# Fitting a nanobody to a cyanobacterial anti-sigma factor antagonist

A binding site built largely from β-strands poses a mixed chemical problem. Its hydrophobic side chains favor being covered, while its backbone and polar side chains need new hydrogen-bond partners when water is displaced. The target here, an anti-sigma factor antagonist from Cyanobacteriota, presented such a surface to a 125-residue nanobody.

Target sequence: MMSTQEFQLILLQPPERLDENGGSALETQLARLLPQKQALWVIDLAQVDFMDSAGLVSLVSGLKSARQIGCRLVLCNVQASVRLVLELTQLDSVFEIFDSL

Starting nanobody: QVQLVESGGGLVQAGGSLRLSCAASGRTDSILNMGWFRQAPGKEREFVAAILWSSGFPYYADSVKGRFTISRDNAKNTVYLQMNSLKPEDTAVYYCAAVLKSPSPTITRSSFRYWGQGTQVTVSS

The predicted pose of the binder on its target:
């Protein structure tokens, strides 16, 4: 039986900074959701204008967790500053990034 | 609070195409997601495709990927399903469905709570 959970979208909208604090908050939110398999996770980065190495580690940890349970993870609304960090670390080819409208 | 009206269903030969439309009215500023489900006789309703309203991000069931394309027109609050390379197994009633934003700033799970009345698609061999 295909359940509604297979097509359930989980949307996370981190605040302004993906730094040590922002990354830790993201990890906490993801950990609360991991007990149930989810088909699609979207992290909406529209409000995020800064990311450092701590935030990047948290984002990568989220991707690893999603892959371990077979969930697709997509980043959307990626701002230029964050995109540059992803490009410089070559993680832009690792993450699925949806370029918005 | 949101009303959904489908159109565009009909009879088409295998290999053919149809375009479904779903117009939303009412509290359309609250829409998070819109999409399509289908139900064939004697089967459970299954997910087809949906689009996240804020970003335009589309996603599809594996059975239709590559053949169907979901799109939207923000000015008309309308979602479209372009169905190409139709097969007899695509025969079903197609329902437009919507998820509205919750009062919480984070949505942990999206549930399609608003449904249209359905439009019949019949694909003959």

All structures were computed, and effects on binding were inferred from the modelled interfaces rather than measured. Numbering is sequential along each chain and follows no antibody scheme. Every replacement was made in the nanobody's binding loops, CDR1 to CDR3, and each mutant was built from and compared with the best design so far.

## 1. L52S, F57Y and T108S

In the starting nanobody, F57 of CDR2 lay against a hydrophobic patch formed by target L40, V42, V74 and F98. Binder L52 grazed target L9 and V42, and T108 in CDR3 brushed target L9 and I10.

The three replacements were predicted to destabilize the complex severely and were discarded. No reliable binding geometry emerged. Bringing hydroxyl groups up to a nonpolar patch may have been costly, although no replacement was tested separately.

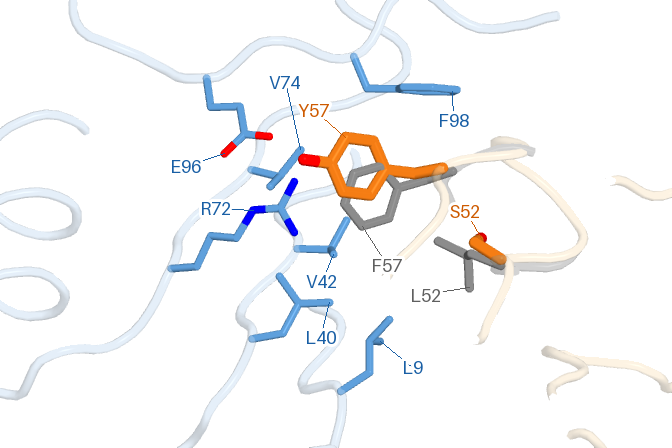
F57Y and L52S overlaid on the earlier pose, with old side chains in gray, new ones in orange and target residues, including L9, V42 and F98, in blue. Only one of the repeated predictions is pictured each time, with dashes for its possible hydrogen bonds; the text goes by what most predictions agree on, which may be fewer bonds.

## 2. S55Y

The small CDR2 residue S55 touched target C76 and F98. Tyrosine here was predicted to stabilize the complex, and this mutant became the best design so far.

Y55 contacted target L11, D44 and C76 and formed hydrogen bonds with Q13 and D44, suggesting that it suited a border between nonpolar and polar surface. The pose also shifted: binder F37 met target F7, binder L52 settled against target L9 and V42, and binder S110 lost its hydrogen bonds and packing with target L9. Some of the benefit may have come from this rearrangement.

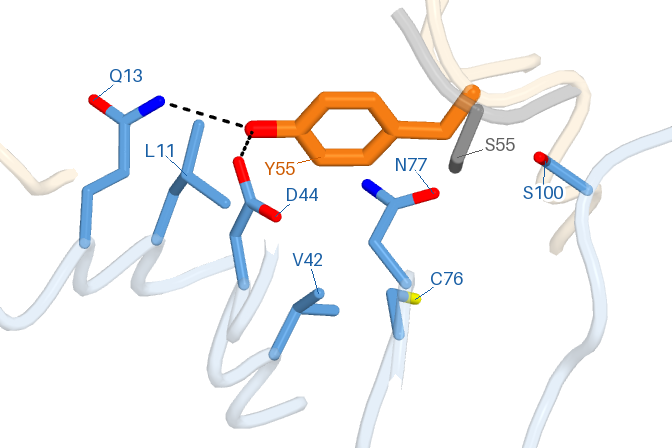
S55Y beside target L11, Q13, D44 and C76.

## 3. Y59R and P105V

Y59 in CDR2 rested on target L9 and L40. P105 in CDR3 touched target L12 and shared a backbone hydrogen bond with target L11.

This pair was predicted to be highly damaging and was dropped. The mutant could not be placed with confidence. Arginine may have been a poor match for the leucines, and losing proline may have loosened CDR3.

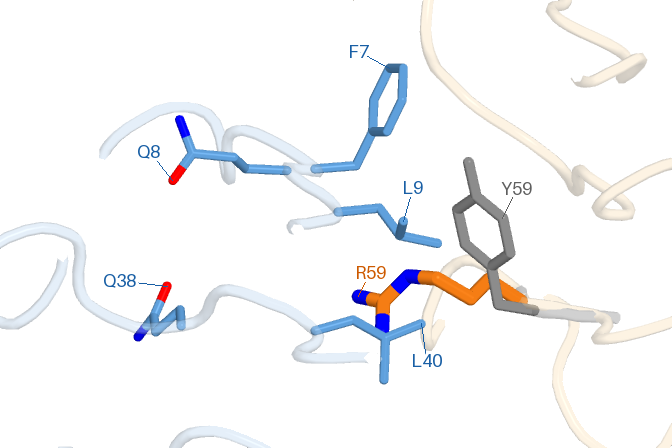
Y59R overlaid on the earlier pose, near target F7, L9 and L40.

## 4. Y55L, F57Y and P105A

Binder Y55 hydrogen-bonded to target Q13 and D44, F57 covered the hydrophobic patch, and P105 paired with the backbone of target L11.

Strong destabilization was predicted, with no dependable pose, so the S55Y design stayed. Leucine could not reproduce tyrosine's side-chain hydrogen bonds, but the extra hydroxyl at 57 or a more flexible CDR3 could equally have been responsible.

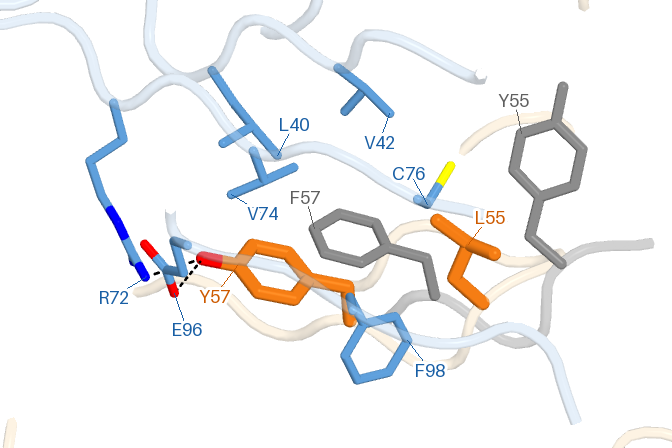
F57Y and Y55L with target L40, V42, V74, C76 and F98.

## 5. I107T, T108P and R109K

These CDR3 residues ran alongside the target chain. Binder I107 met target L9 through both packing and a backbone hydrogen bond, while T108 touched target Q8 and R109 touched target F7.

The combination was predicted to be very damaging and was not kept. Its placement was uncertain. Proline lacks an amide hydrogen and restricts the backbone, so it may have disrupted the strand-like pairing, while threonine offered less nonpolar surface than isoleucine.

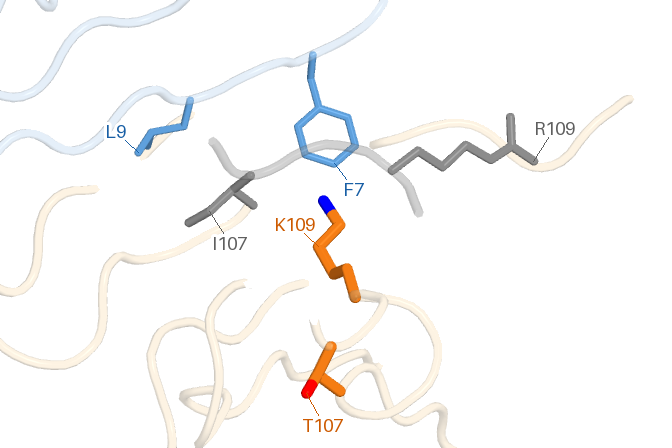
R109K and I107T superimposed on the earlier pose, beside target F7 and L9.

## 6. F57M, P58Y and Y59L

In CDR2, F57 occupied the hydrophobic patch, P58 leaned on target F98, and Y59 covered target L9 and L40.

Rewriting this stretch was predicted to destabilize the complex greatly, and the mutant was set aside without a credible pose. The new side chains were still largely hydrophobic, which suggested that ring shape or loop conformation mattered too.

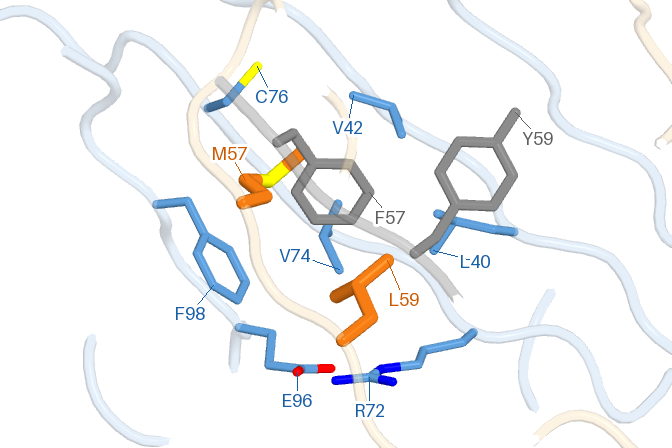
F57M and Y59L with target L40, V42, V74 and F98.

## 7. Y55F, Y59R and I107T

Binder Y55 supplied hydrogen bonds to target Q13 and D44, while binder Y59 and I107 converged on target L9 from different loops.

The prediction was of severe damage, leaving the best design so far unchanged. No trustworthy arrangement was found. Y55F removed a hydrogen-bonding hydroxyl, but its companions, both present in earlier unfavorable mutants, may have done harm by making the surroundings of target L9 more polar.

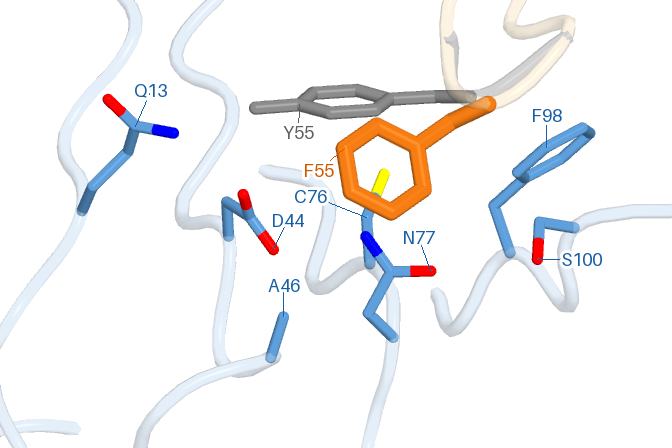
Y55F overlaid on the earlier pose, near target Q13, D44 and C76.

## 8. Y55Q and F57Y

Binder Y55 lay against target L11, D44 and C76, and binder F57 against target L40, V42, V74 and F98. Replacing both was predicted to destabilize the complex, and neither change was retained.

The nanobody adopted a different pose. Q55 touched target F98 and hydrogen-bonded to the backbone of target S100. Y57 contacted target L40, R72, V74 and F98, with hydrogen bonds to R72 and E96, but no longer reached V42. The new polar interactions apparently did not repay what was lost.

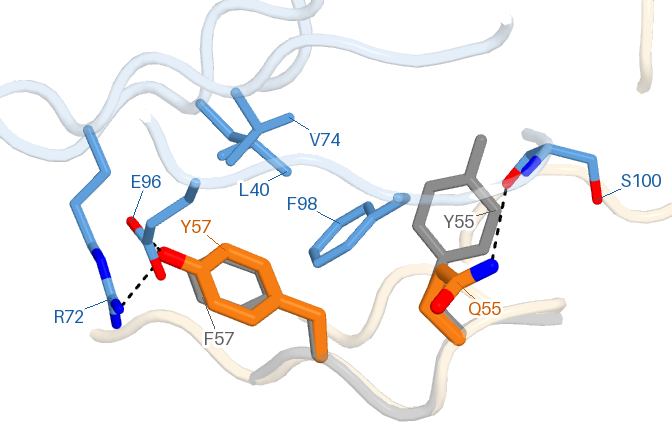
F57Y and Y55Q near target R72, E96, F98 and S100, with the old binder overlaid on the new pose.

## 9. L32A and Y55N

L32 in CDR1 only skimmed target L11, which binder Y55 contacted along with target D44 and C76.

These replacements were predicted to be strongly damaging and were abandoned. Shortening both side chains may have left target L11 poorly covered, though there was no reliable pose in which to check.

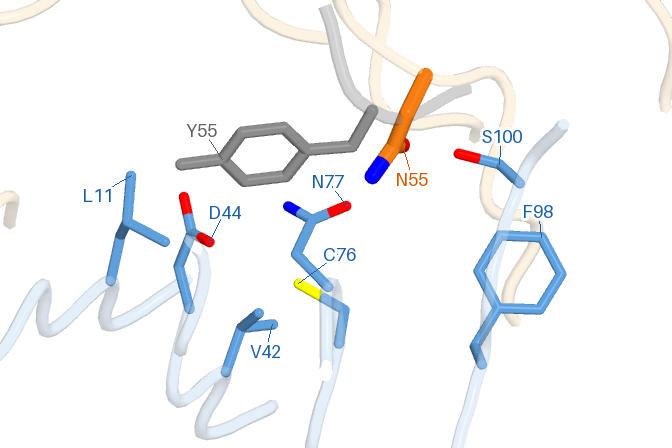
Y55N with target L11, D44 and C76.

## 10. F57W

The phenyl ring of binder F57 sat among target L40, V42, V74 and F98. Tryptophan alone was predicted to destabilize the complex severely, so phenylalanine stayed.

No convincing fit emerged. Because tryptophan is also aromatic and largely nonpolar, the likeliest difficulty was the size or shape of its double ring.

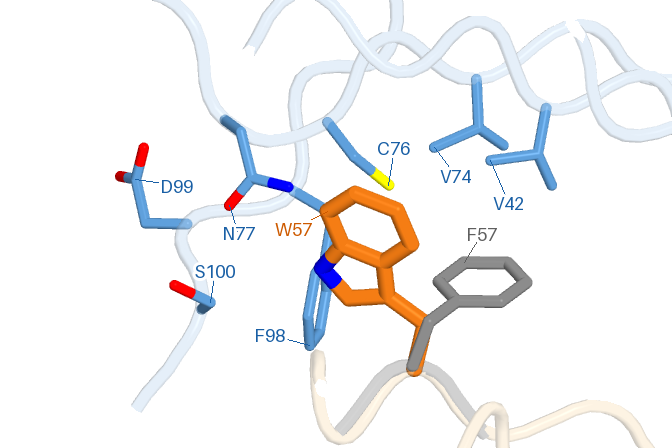
F57W superimposed on the earlier pose, near target V42, V74, C76 and F98.

## 11. L52V and G56L

Binder L52 contacted target L9 and V42, while G56, also in CDR2, made glancing contact with target F98.

Heavy damage was predicted for this mutant, which had no well-defined pose and was discarded. Valine may have lacked leucine's reach, or the loop may have needed a backbone conformation that glycine adopts most easily.

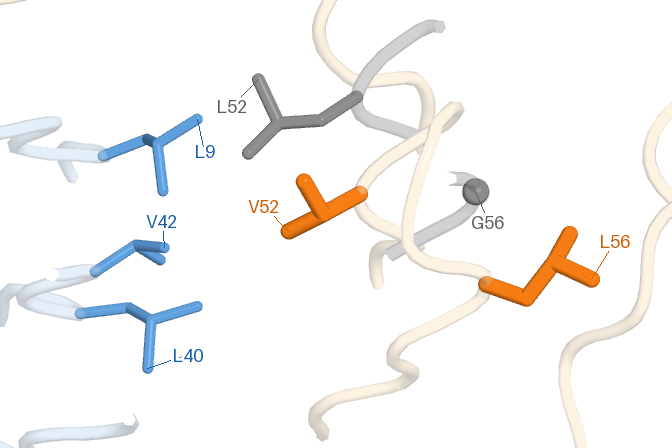
L52V and G56L with target L9, L40 and V42.

## 12. T106I

T106 in CDR3 touched target Q8. Isoleucine was predicted to be tolerated, with essentially no change, and the S55Y design remained the best design so far.

I106 kept the contact with target Q8 and reached L33 in a target helix, while binder F57 added target C76. These extra nonpolar contacts brought no clear predicted advantage.

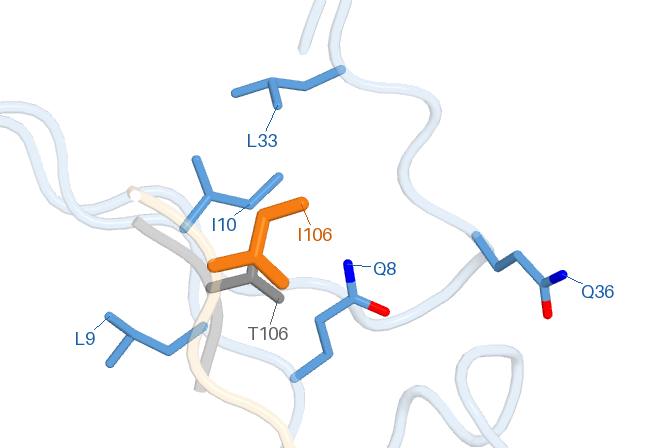
T106I beside target Q8, I10 and L33.

## 13. Y59F

Binder Y59 lay across target L9 and L40. Removing just its hydroxyl was predicted to be highly damaging, and tyrosine was kept.

The mutant could not be positioned reliably. The contacts did not explain this result, since Y59 had shown no hydrogen bond to the target and phenylalanine preserved the ring.

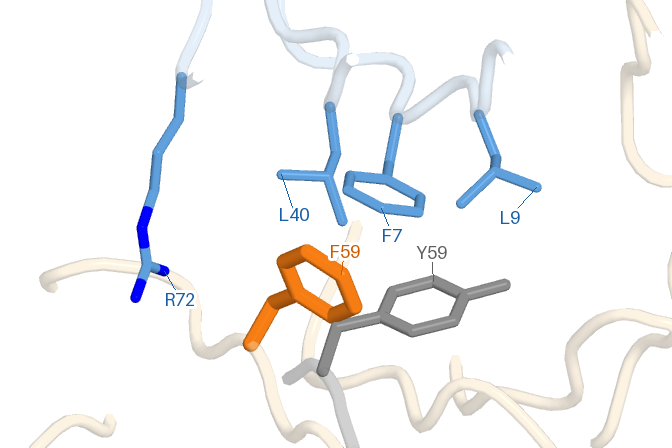
Y59F with target F7, L9, L40 and R72.

## 14. L52P and Y59K

Binder L52 and Y59 both touched target L9, and also reached target V42 and L40, respectively.

Together the replacements were predicted to destabilize the complex sharply, and they were dropped. No secure pose resulted. Proline may have distorted CDR2, while lysine would have put a flexible, charged chain where a ring had covered leucines.

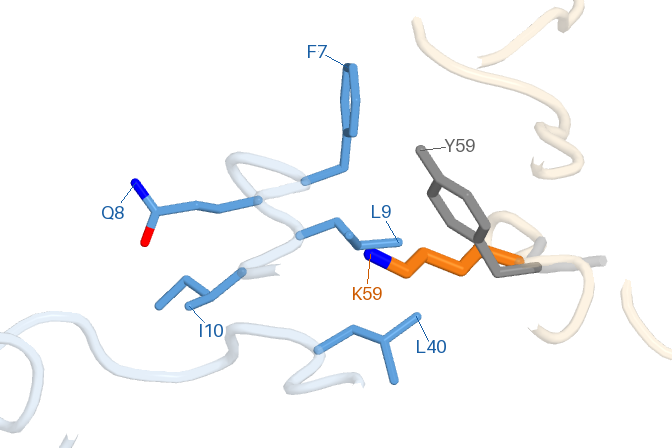
Y59K overlaid on the earlier pose, near target F7, L9 and L40.

## 15. Y55S, V99A and S110R

Binder Y55 contacted target L11, D44 and C76 and hydrogen-bonded to Q13 and D44. In CDR3, neither V99 nor S110 touched the target consistently.

The combination was predicted to be advantageous and became the best design so far, returning position 55 to serine.

S55 touched only target C76, but its neighbors took up similar work: binder S54 hydrogen-bonded to target D44, and binder L52 reached target L11. Target F7 gained contact with binder I107 and lost it with F37 and R109. Binder A99 and R110 made no persistent target contacts, so they may have acted through loop shape. No single replacement could be credited.

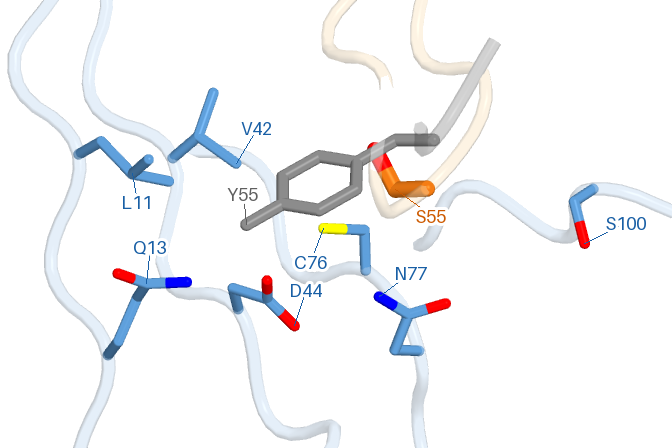
Y55S beside target L11, Q13, D44 and C76.

## 16. N33S and T106I

N33 in CDR1 had no lasting contact with the target, while binder T106 now touched target Q8 and I10. The pair was predicted to stabilize the complex, and both replacements were carried forward.

I106 lay against target Q8 and L33, whereas binder S33 made no steady contact. Binder L52, Y59 and I107 lost contact with target L11, L40 and F7, respectively. Since T106I had been neutral in mutant 12, reaching target L33 was an incomplete explanation. The gain may have depended on N33S or on the changed background.

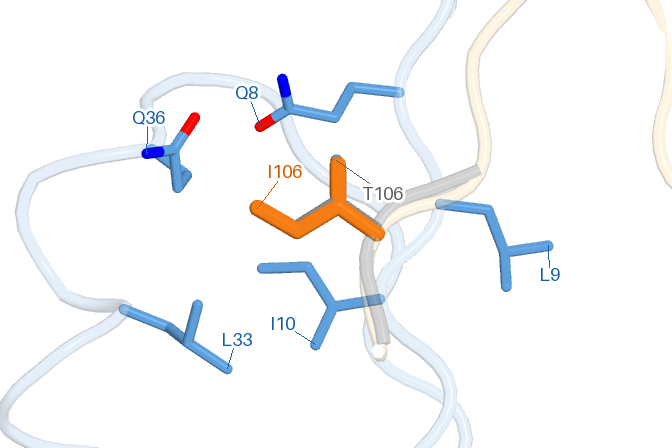
T106I with target Q8, I10, L33 and Q36.

## What the predictions favored

Mutant 16 was the best design overall, with a confidently modelled interface and a large predicted advantage over the start. It carried N33S, V99A, T106I and S110R.

Final nanobody: QVQLVESGGGLVQAGGSLRLSCAASGRTDSILSMGWFRQAPGKEREFVAAILWSSGFPYYADSVKGRFTISRDNAKNTVYLQMNSLKPEDTAVYYCAAALKSPSPIITRRSFRYWGQGTQVTVSS

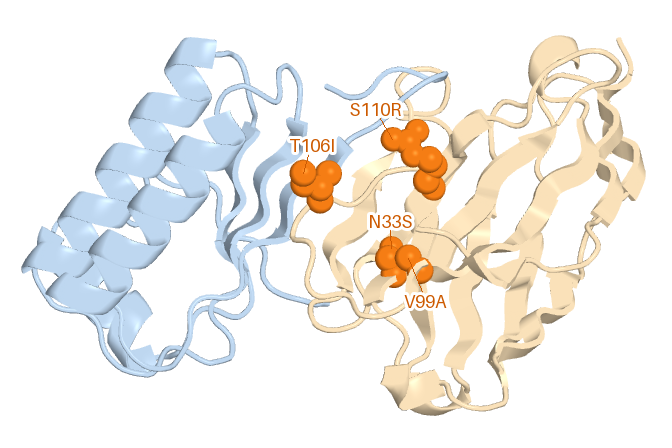
The final complex, with the target in pale blue, the binder in pale orange and side chains that differ from the start as orange spheres.

The predictions favored a CDR2 closely fitted to the target's hydrophobic surface. This meant phenylalanine at 57 against target L40, V42, V74 and F98, leucine at 52 against target L9 and V42, proline at 58 beside target F98, and tyrosine at 59 over target F7 and L9. Each improved design also offered target D44 a hydrogen-bond partner, either Y55 or S54.

In CDR3, the favored arrangement paired the backbones of P105 and I107 with target L11 and L9, respectively, and extended a nonpolar I106 toward target L33. Binder F37, F47 and F112 gathered around target F7, and binder L32 helped cover target L11. Three of the four retained replacements had no steady target contact, so positions outside the interface may also have mattered.

The clearest changes to avoid were F57W and Y59F, each predicted to be highly damaging alone. Combined replacements argued more tentatively against charge at 59, added polarity at 52, 57 or 107, and adding or removing proline, or losing glycine, in the contacting loops.